User: The target is an archaeal PRC-barrel domain-containing protein: MEIRELLDKPVYTLEGDYVGRVIDLVMSGLSISKIIVSYENPHLVPLDINEDKKPLGIPYSWIYGIGDAVILAVFPKFGRES
The starting binder is a nanobody, numbered sequentially along its chain: QVQLQESGGGLVQPGGSLRLSCAASGSISRGNVMGWYRQVPGKERELVATISSPSNTQFADSARGRFTISRGNAKNTVYLQMNNLKPEDTAVYYCWSYDLASYEDDTWGQGTQVTVSS

Predicted structure:
């Protein structure tokens, strides 16, 4: 799969929560280290954590699978303790 | 700049327990995520557990139910309590730190060996 094929894919958690869309990639050498995902869901990442509404840097190792969408195996929760 | 130092690794029999510690120096932002990865020789590092602000936790499937992750108050210290250890848990365990809005490389500790063998 070419690196450019990741761009514009929607990103979901395994629980089905929409995170955003892939807008860029961060490389470490020849490998992808992070995907850069648009900040579209303040219910997952509250505004007081990301006041400037910056895109999210998500480690590539958190990806469970890639198809028509990127599915994350893990995504951290913020706010009240669970 | 955050710096990470792990401790607590070692040799343990199947069914045993170990507690790993990671001391972070520097400021921790509200968007910071810390946690643990592990690496078996010849394989990629895999996520084990994360902890985010204030103390929300997430676990990979292989760790869920057997491991817990917690945060110490005084030193920005993160603990990984590993119970009911199996030979498959044998790996180098790395403490790791990540900032949600940072696009630079993550911060990694030097690693601590955990070996589960009779």
């Amino acid at each position: 799969m070419e690196i450019r094929e990741l761009l514009d894919k929607p990103v979901y958690t395994l629980e089905g929560d929409y995170v955003g869309r892939v807008i860029d990639l961060v490389m470490s050498g020849l490998s992808i280290s992070k995907i850069i995902v648009s900040y579209e869901n303040p219910h997952l990442v509250p505004l007081d954590i990301n006041e400037d509404k910056k895109p999210l840097g998500i480690p590539y190792s958190w990806i469970y699978g890639i198809g028509d969408a990127v599915i994350l195996a893990v995504f951290p929760k913020f706010g009240r303790e669970s | 700049q955050v710096q990470l130092q792990e401790s607590g690794g070692g040799l343990v029999q199947p069914g045993g327990s170990l507690r790993l510690s990671c001391a972070a120096s520097g400021s921790i932002s509200r968007g910071n995520v810390m946690g643990w990865y592990r690496q078996v020789p010849g394989k990629e590092r895999e996520l084990v557990a994360t902890i985010s602000s204030p103390s929300n936790t997430q676990f990979a499937d292989s760790a869920r139910g057997r491991f817990t992750i917690s945060r110490g108050n005084a030193k920005n210290t993160v603990y990984l309590q590993m119970n009911n250890l199996k030979p498959e848990d044998t790996a180098v365990y790395y403490c790791w730190s990540y900032d949600l809005a940072s696009y630079e490389d993550d911060t990694w500790g030097q690693g601590t060996q955990v070996t589960v063998s009779s």
How does it sit?

Expert: All structures and binding effects here are model predictions, with no assay behind them. CDR3 lies along the target's P55 to P59, with the binder's Y98 and L100 hydrogen-bonding to target G57. CDR2 meets the target's loop around K77 and F78, while framework Y37 hydrogen-bonds to target S61 and W62. Salt bridges join binder R30 to target D48 and binder D106 to target K34. This design is the first template, the running best against which each candidate is compared.

User: What does N56->R do in CDR2?

Expert: It is computed to be neutral, so the template stays. Asparagine hydrogen-bonds to the target backbone at K77, G79 and S82. Arginine bonds to F78's backbone instead and lies along K77 to E81, but repulsion from K77 may offset that broader contact.

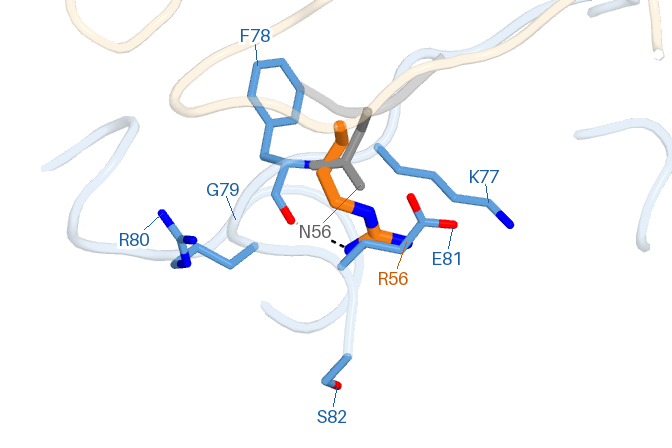
N56->R beside target K77 to S82, with the old side chain gray, the new one orange and target residues blue. Only one of the repeated predictions is pictured each time, with dashes for its possible hydrogen bonds; the description keeps to bonds found in a majority of the models.

User: And its neighbor, S55->Y?

Expert: This too is computed to be neutral and is not kept. Serine only grazes target E81, and tyrosine finds no lasting partner.

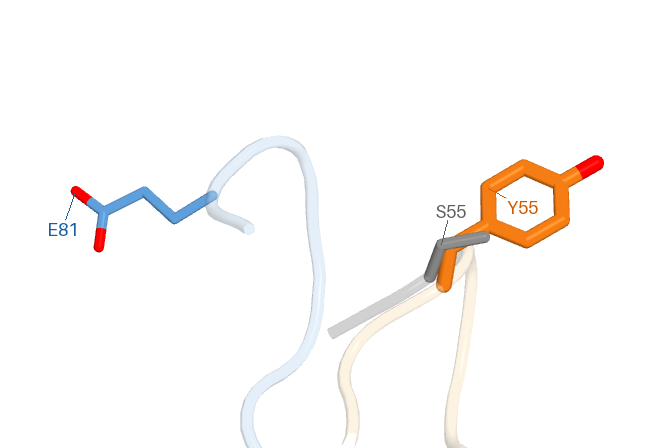
S55->Y near target E81.

User: What about G31->M with N56->D?

Expert: The pair is computed to be favorable and becomes the template. In CDR1, glycine hardly reaches the target, whereas methionine rests against its V45, I49 and N50, plausibly burying greasy surface. D56 keeps the bond to target K77's backbone, meets P76 and may suit the nearby positive charge, although CDR2 loses hold of target G79. Neither substitution can be credited alone.

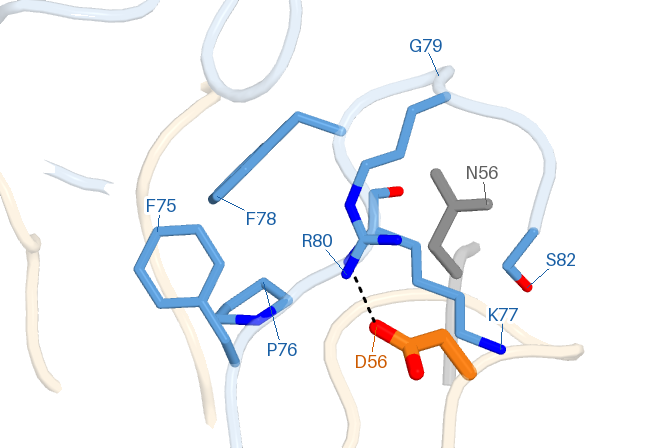
N56->D beside target P76, K77 and F78.

User: How does Y103->H fare in CDR3?

Expert: The computed effect is neutral, leaving the template unchanged. Histidine loses touch with target G57 but preserves the contacts with I36 and P55, including the hydrogen bond, so a smaller ring seems sufficient.

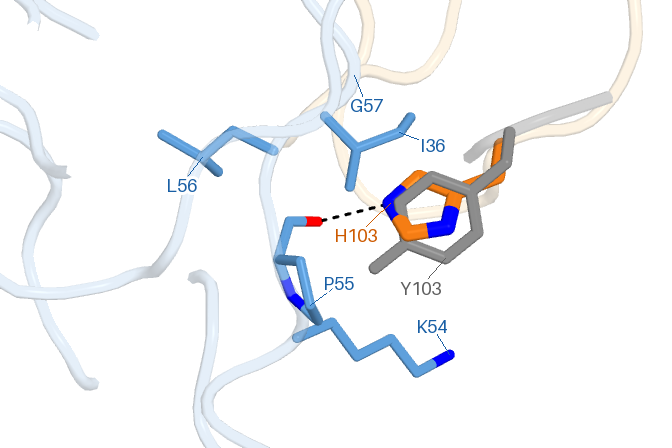
Y103->H near target I36, P55 and G57.

User: And L100->Y?

Expert: It is computed to be unfavorable and is dropped. Leucine nestles among target W62, F75 and F78. Tyrosine keeps these, adds L56 and I58 and bonds to P76's backbone, but the binder's R30 salt bridge disappears. The larger ring may shift the binder at a cost elsewhere.

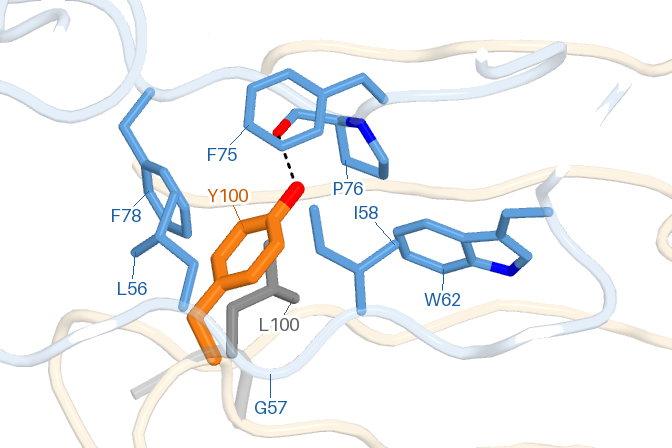
L100->Y among target L56, I58, W62, F75, P76 and F78.

User: What happens with M31->Y and Q58->M?

Expert: Together they are computed to be unfavorable, so both are discarded. Y31 trades target V45 and N50 for P46 and D48, while binder R30 loses contact with target I49. In CDR2, M58 touches target V74 just as glutamine does. A rigid ring may fit worse than flexible methionine at 31, though the effects are not separated.

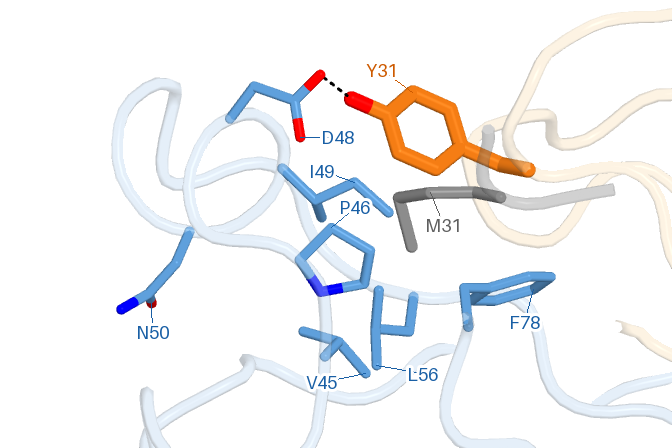
M31->Y near target V45, P46, D48, I49 and N50.

User: R30->I with D56->E?

Expert: This candidate is computed to be unfavorable, and the template stands. Isoleucine still touches target I49 but cannot reproduce arginine's salt bridge or hydrogen bond with D48. The longer E56 stays against target K77 but loses its backbone bond and the P76 contact. Either loss could matter.

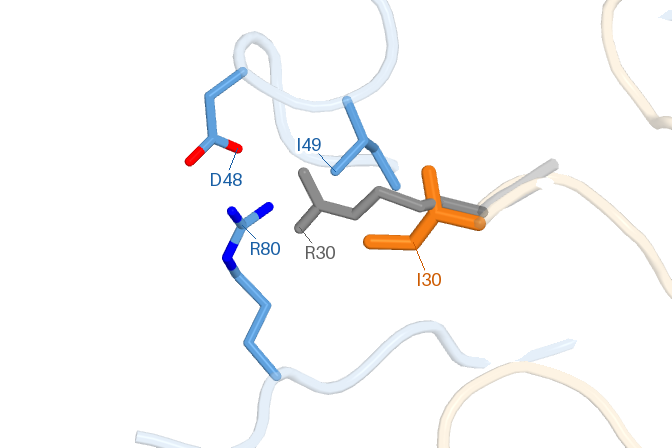
R30->I near target D48 and I49.

User: What about D106->N in CDR3?

Expert: The substitution is computed to be unfavorable and is left out. Asparagine has nearly aspartate's shape but no charge, so the salt bridge with target K34 becomes an ordinary hydrogen bond. Binder R30 also loses its bridge. An acid seems preferable near this lysine.

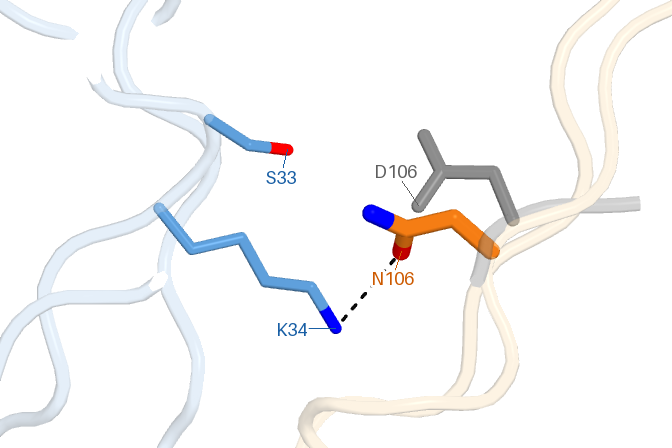
D106->N beside target S33 and K34.

User: And R30->F with L100->I?

Expert: The computed result is unfavorable, so neither carries forward. I100 retains leucine's contacts with target G57, W62, F75 and F78. F30 touches target I49 but gives up the bonds to D48, making it the likelier, though unproven, cause.

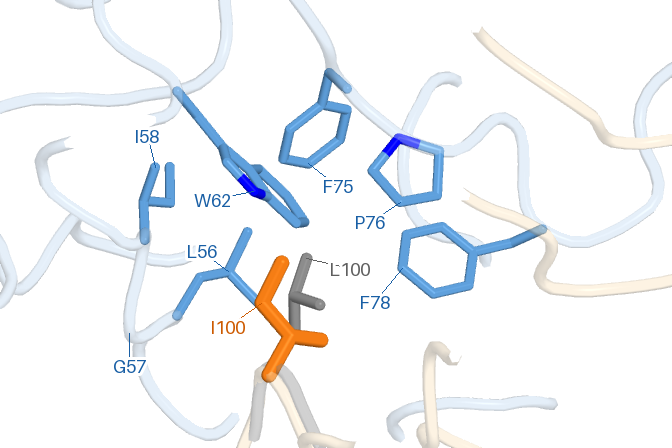
L100->I among target G57, W62, F75 and F78.

User: How about S52->I with D106->E?

Expert: This combination is computed to be favorable and becomes the new template. In CDR2, serine touches target P76, while isoleucine covers both P76 and F78, a natural match for their nonpolar rings. E106 keeps the negative charge but only brushes target K34 and P59. The contacts point toward I52, without isolating it.

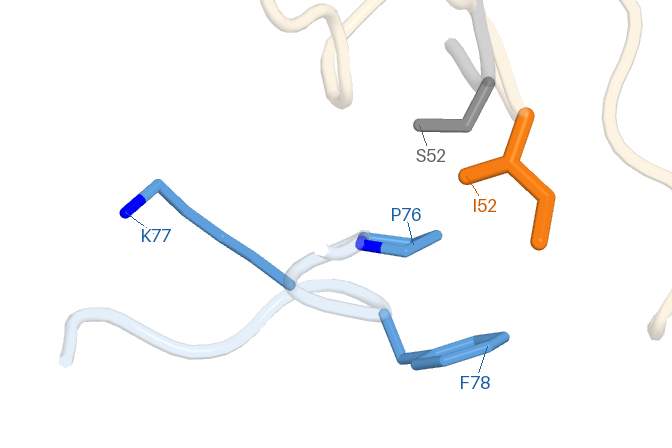
S52->I beside target P76, K77 and F78.

User: What does V33->I do in CDR1?

Expert: It is computed to be strongly unfavorable and is rejected. Valine sits against target W62, but isoleucine scarcely meets W62 or P76, and binder T50 and L100 lose W62 too. The extra methyl group probably disturbs a tight fit around the tryptophan.

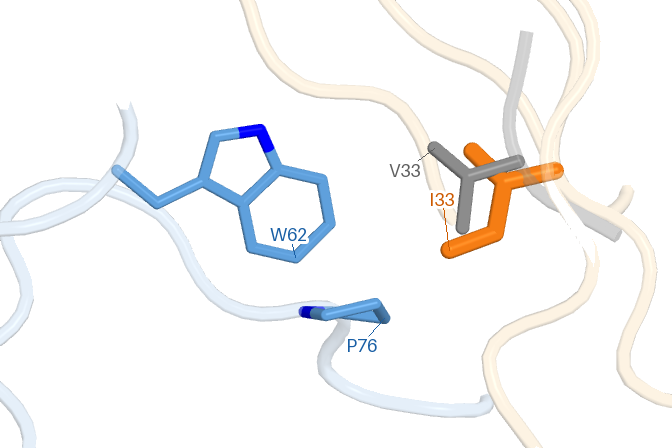
V33->I near target W62 and P76.

User: R30->S with Q58->N?

Expert: These are computed to be strongly unfavorable together, and the template holds. S30 bonds to target I49's backbone but forfeits the D48 salt bridge. N58 keeps target V74 and exchanges packing against F75 for a backbone hydrogen bond. The lost charge pair is a plausible contributor.

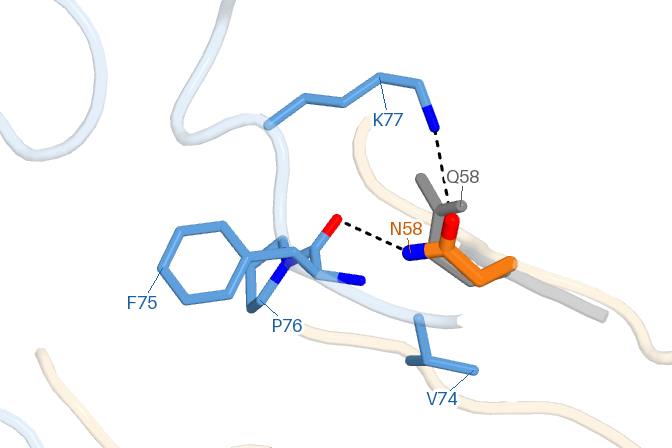
Q58->N near target V74 and F75.

User: And A101->I in CDR3?

Expert: It is computed to be unfavorable, so alanine stays. Both residues touch target K54, so the bulk gains no new partner, while the binder loses contacts with target N50, L56 and W62. Crowding may be displacing the loop.

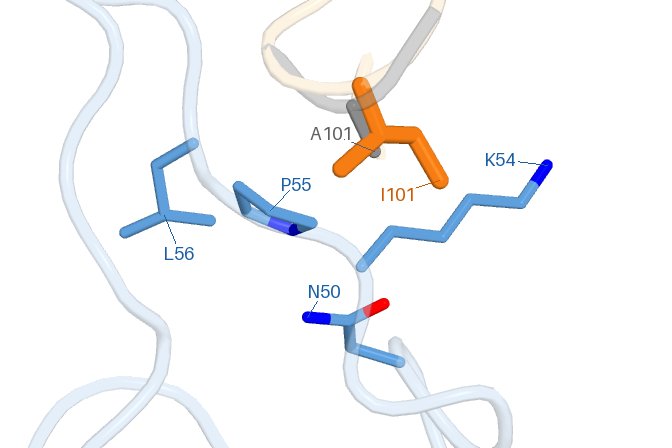
A101->I near target N50, K54, P55 and L56.

User: What about P54->V in CDR2?

Expert: The change is computed to be unfavorable and is not adopted. Neither residue holds a stable contact with the target, so direct contacts do not explain it. Proline may help set the loop's shape.

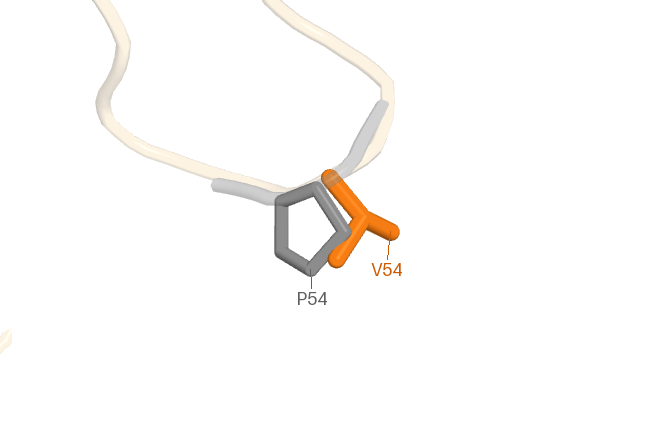
P54->V, with the old binder laid onto the new pose and no target residue close enough to draw.

User: D56->S with E106->Y?

Expert: The pair is computed to be unfavorable and is set aside. S56 still bonds to target K77's backbone but loses P76 and the bond to F78. Y106 leans on target P59 and hydrogen-bonds to W62. Both substitutions remove an acid near a target lysine, which may outweigh those gains.

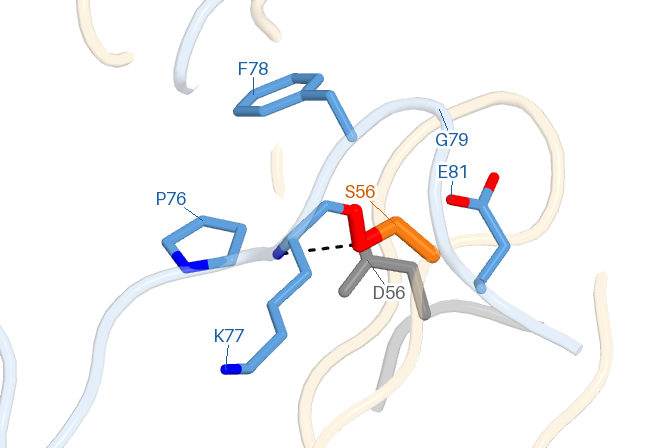
D56->S beside target P76, K77 and F78.

User: And I52->S with Q58->N?

Expert: Their joint effect is computed to be unfavorable, so the template is retained. S52 bonds to target K77's backbone and still touches F78 but leaves P76. N58 keeps target V74 and loses F75. Both shorter side chains cover less of this hydrophobic stretch, a possible explanation.

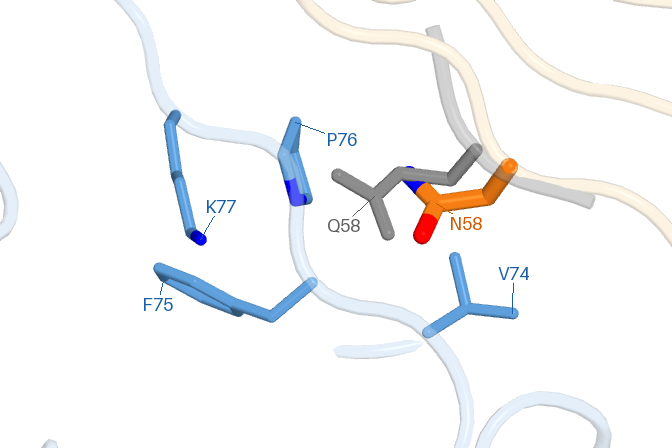
Q58->N near target V74, F75 and P76.

User: What does S102->N do in CDR3?

Expert: It is computed to be strongly favorable and is carried forward. Neither serine nor asparagine makes a persistent target contact. However, binder Y103 moves from target P55 and L56 to V26 and K34, and binder L100 gains target P76. Asparagine may favor a different loop shape, though the contacts do not establish why the gain is so large.

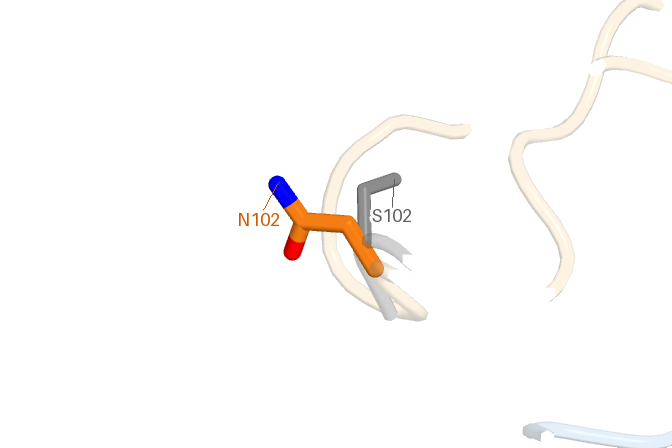
S102->N, with no target residue close enough to draw.

User: Which design comes out best overall?

Expert: The one carrying G31->M, S52->I, N56->D, S102->N and D106->E. It is computed to be far more favorable than the start, with a confidently predicted interface in which E106 does form a salt bridge with target K34.

Its sequence is: QVQLQESGGGLVQPGGSLRLSCAASGSISRMNVMGWYRQVPGKERELVATIISPSDTQFADSARGRFTISRGNAKNTVYLQMNNLKPEDTAVYYCWSYDLANYEDETWGQGTQVTVSS

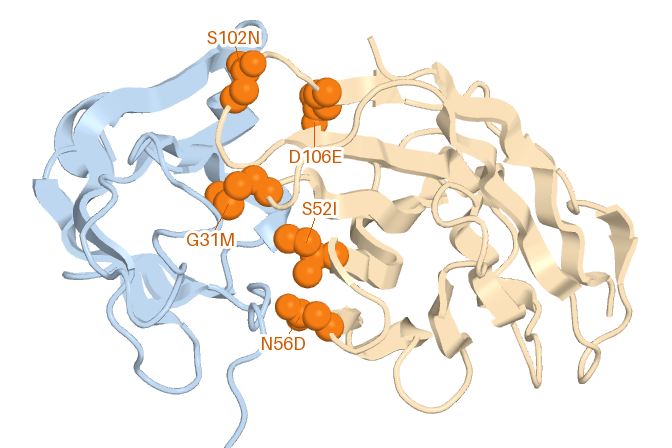
The whole final complex, with the target pale blue, the binder pale orange and side chains that differ from the start as orange spheres.

User: What does this target want from a binder?

Expert: The predictions favor closely fitted nonpolar side chains flanked by complementary charges. Binder V33, W96 and L100 surround target W62, I52 covers target P76 and F78, and M31 reaches target V45 and I49. Binder Y37 hydrogen-bonds to target S61 and W62, while Y98 and L100 hold target G57's backbone.

Around these, the predictions favor binder R30 opposite target D48, an acid at 106 near target K34, and D56 and Q58 along the target's V74 to F78. The case for positions 30, 31, 52, 56 and 58 rests mostly on paired substitutions. Binder P54 and N102 appear to matter indirectly, through loop shape, while position 55 tolerates tyrosine and 103 tolerates histidine. The predictions argue against extra bulk at binder positions 33, 100 and 101, and against removing the charge at 30 or 106.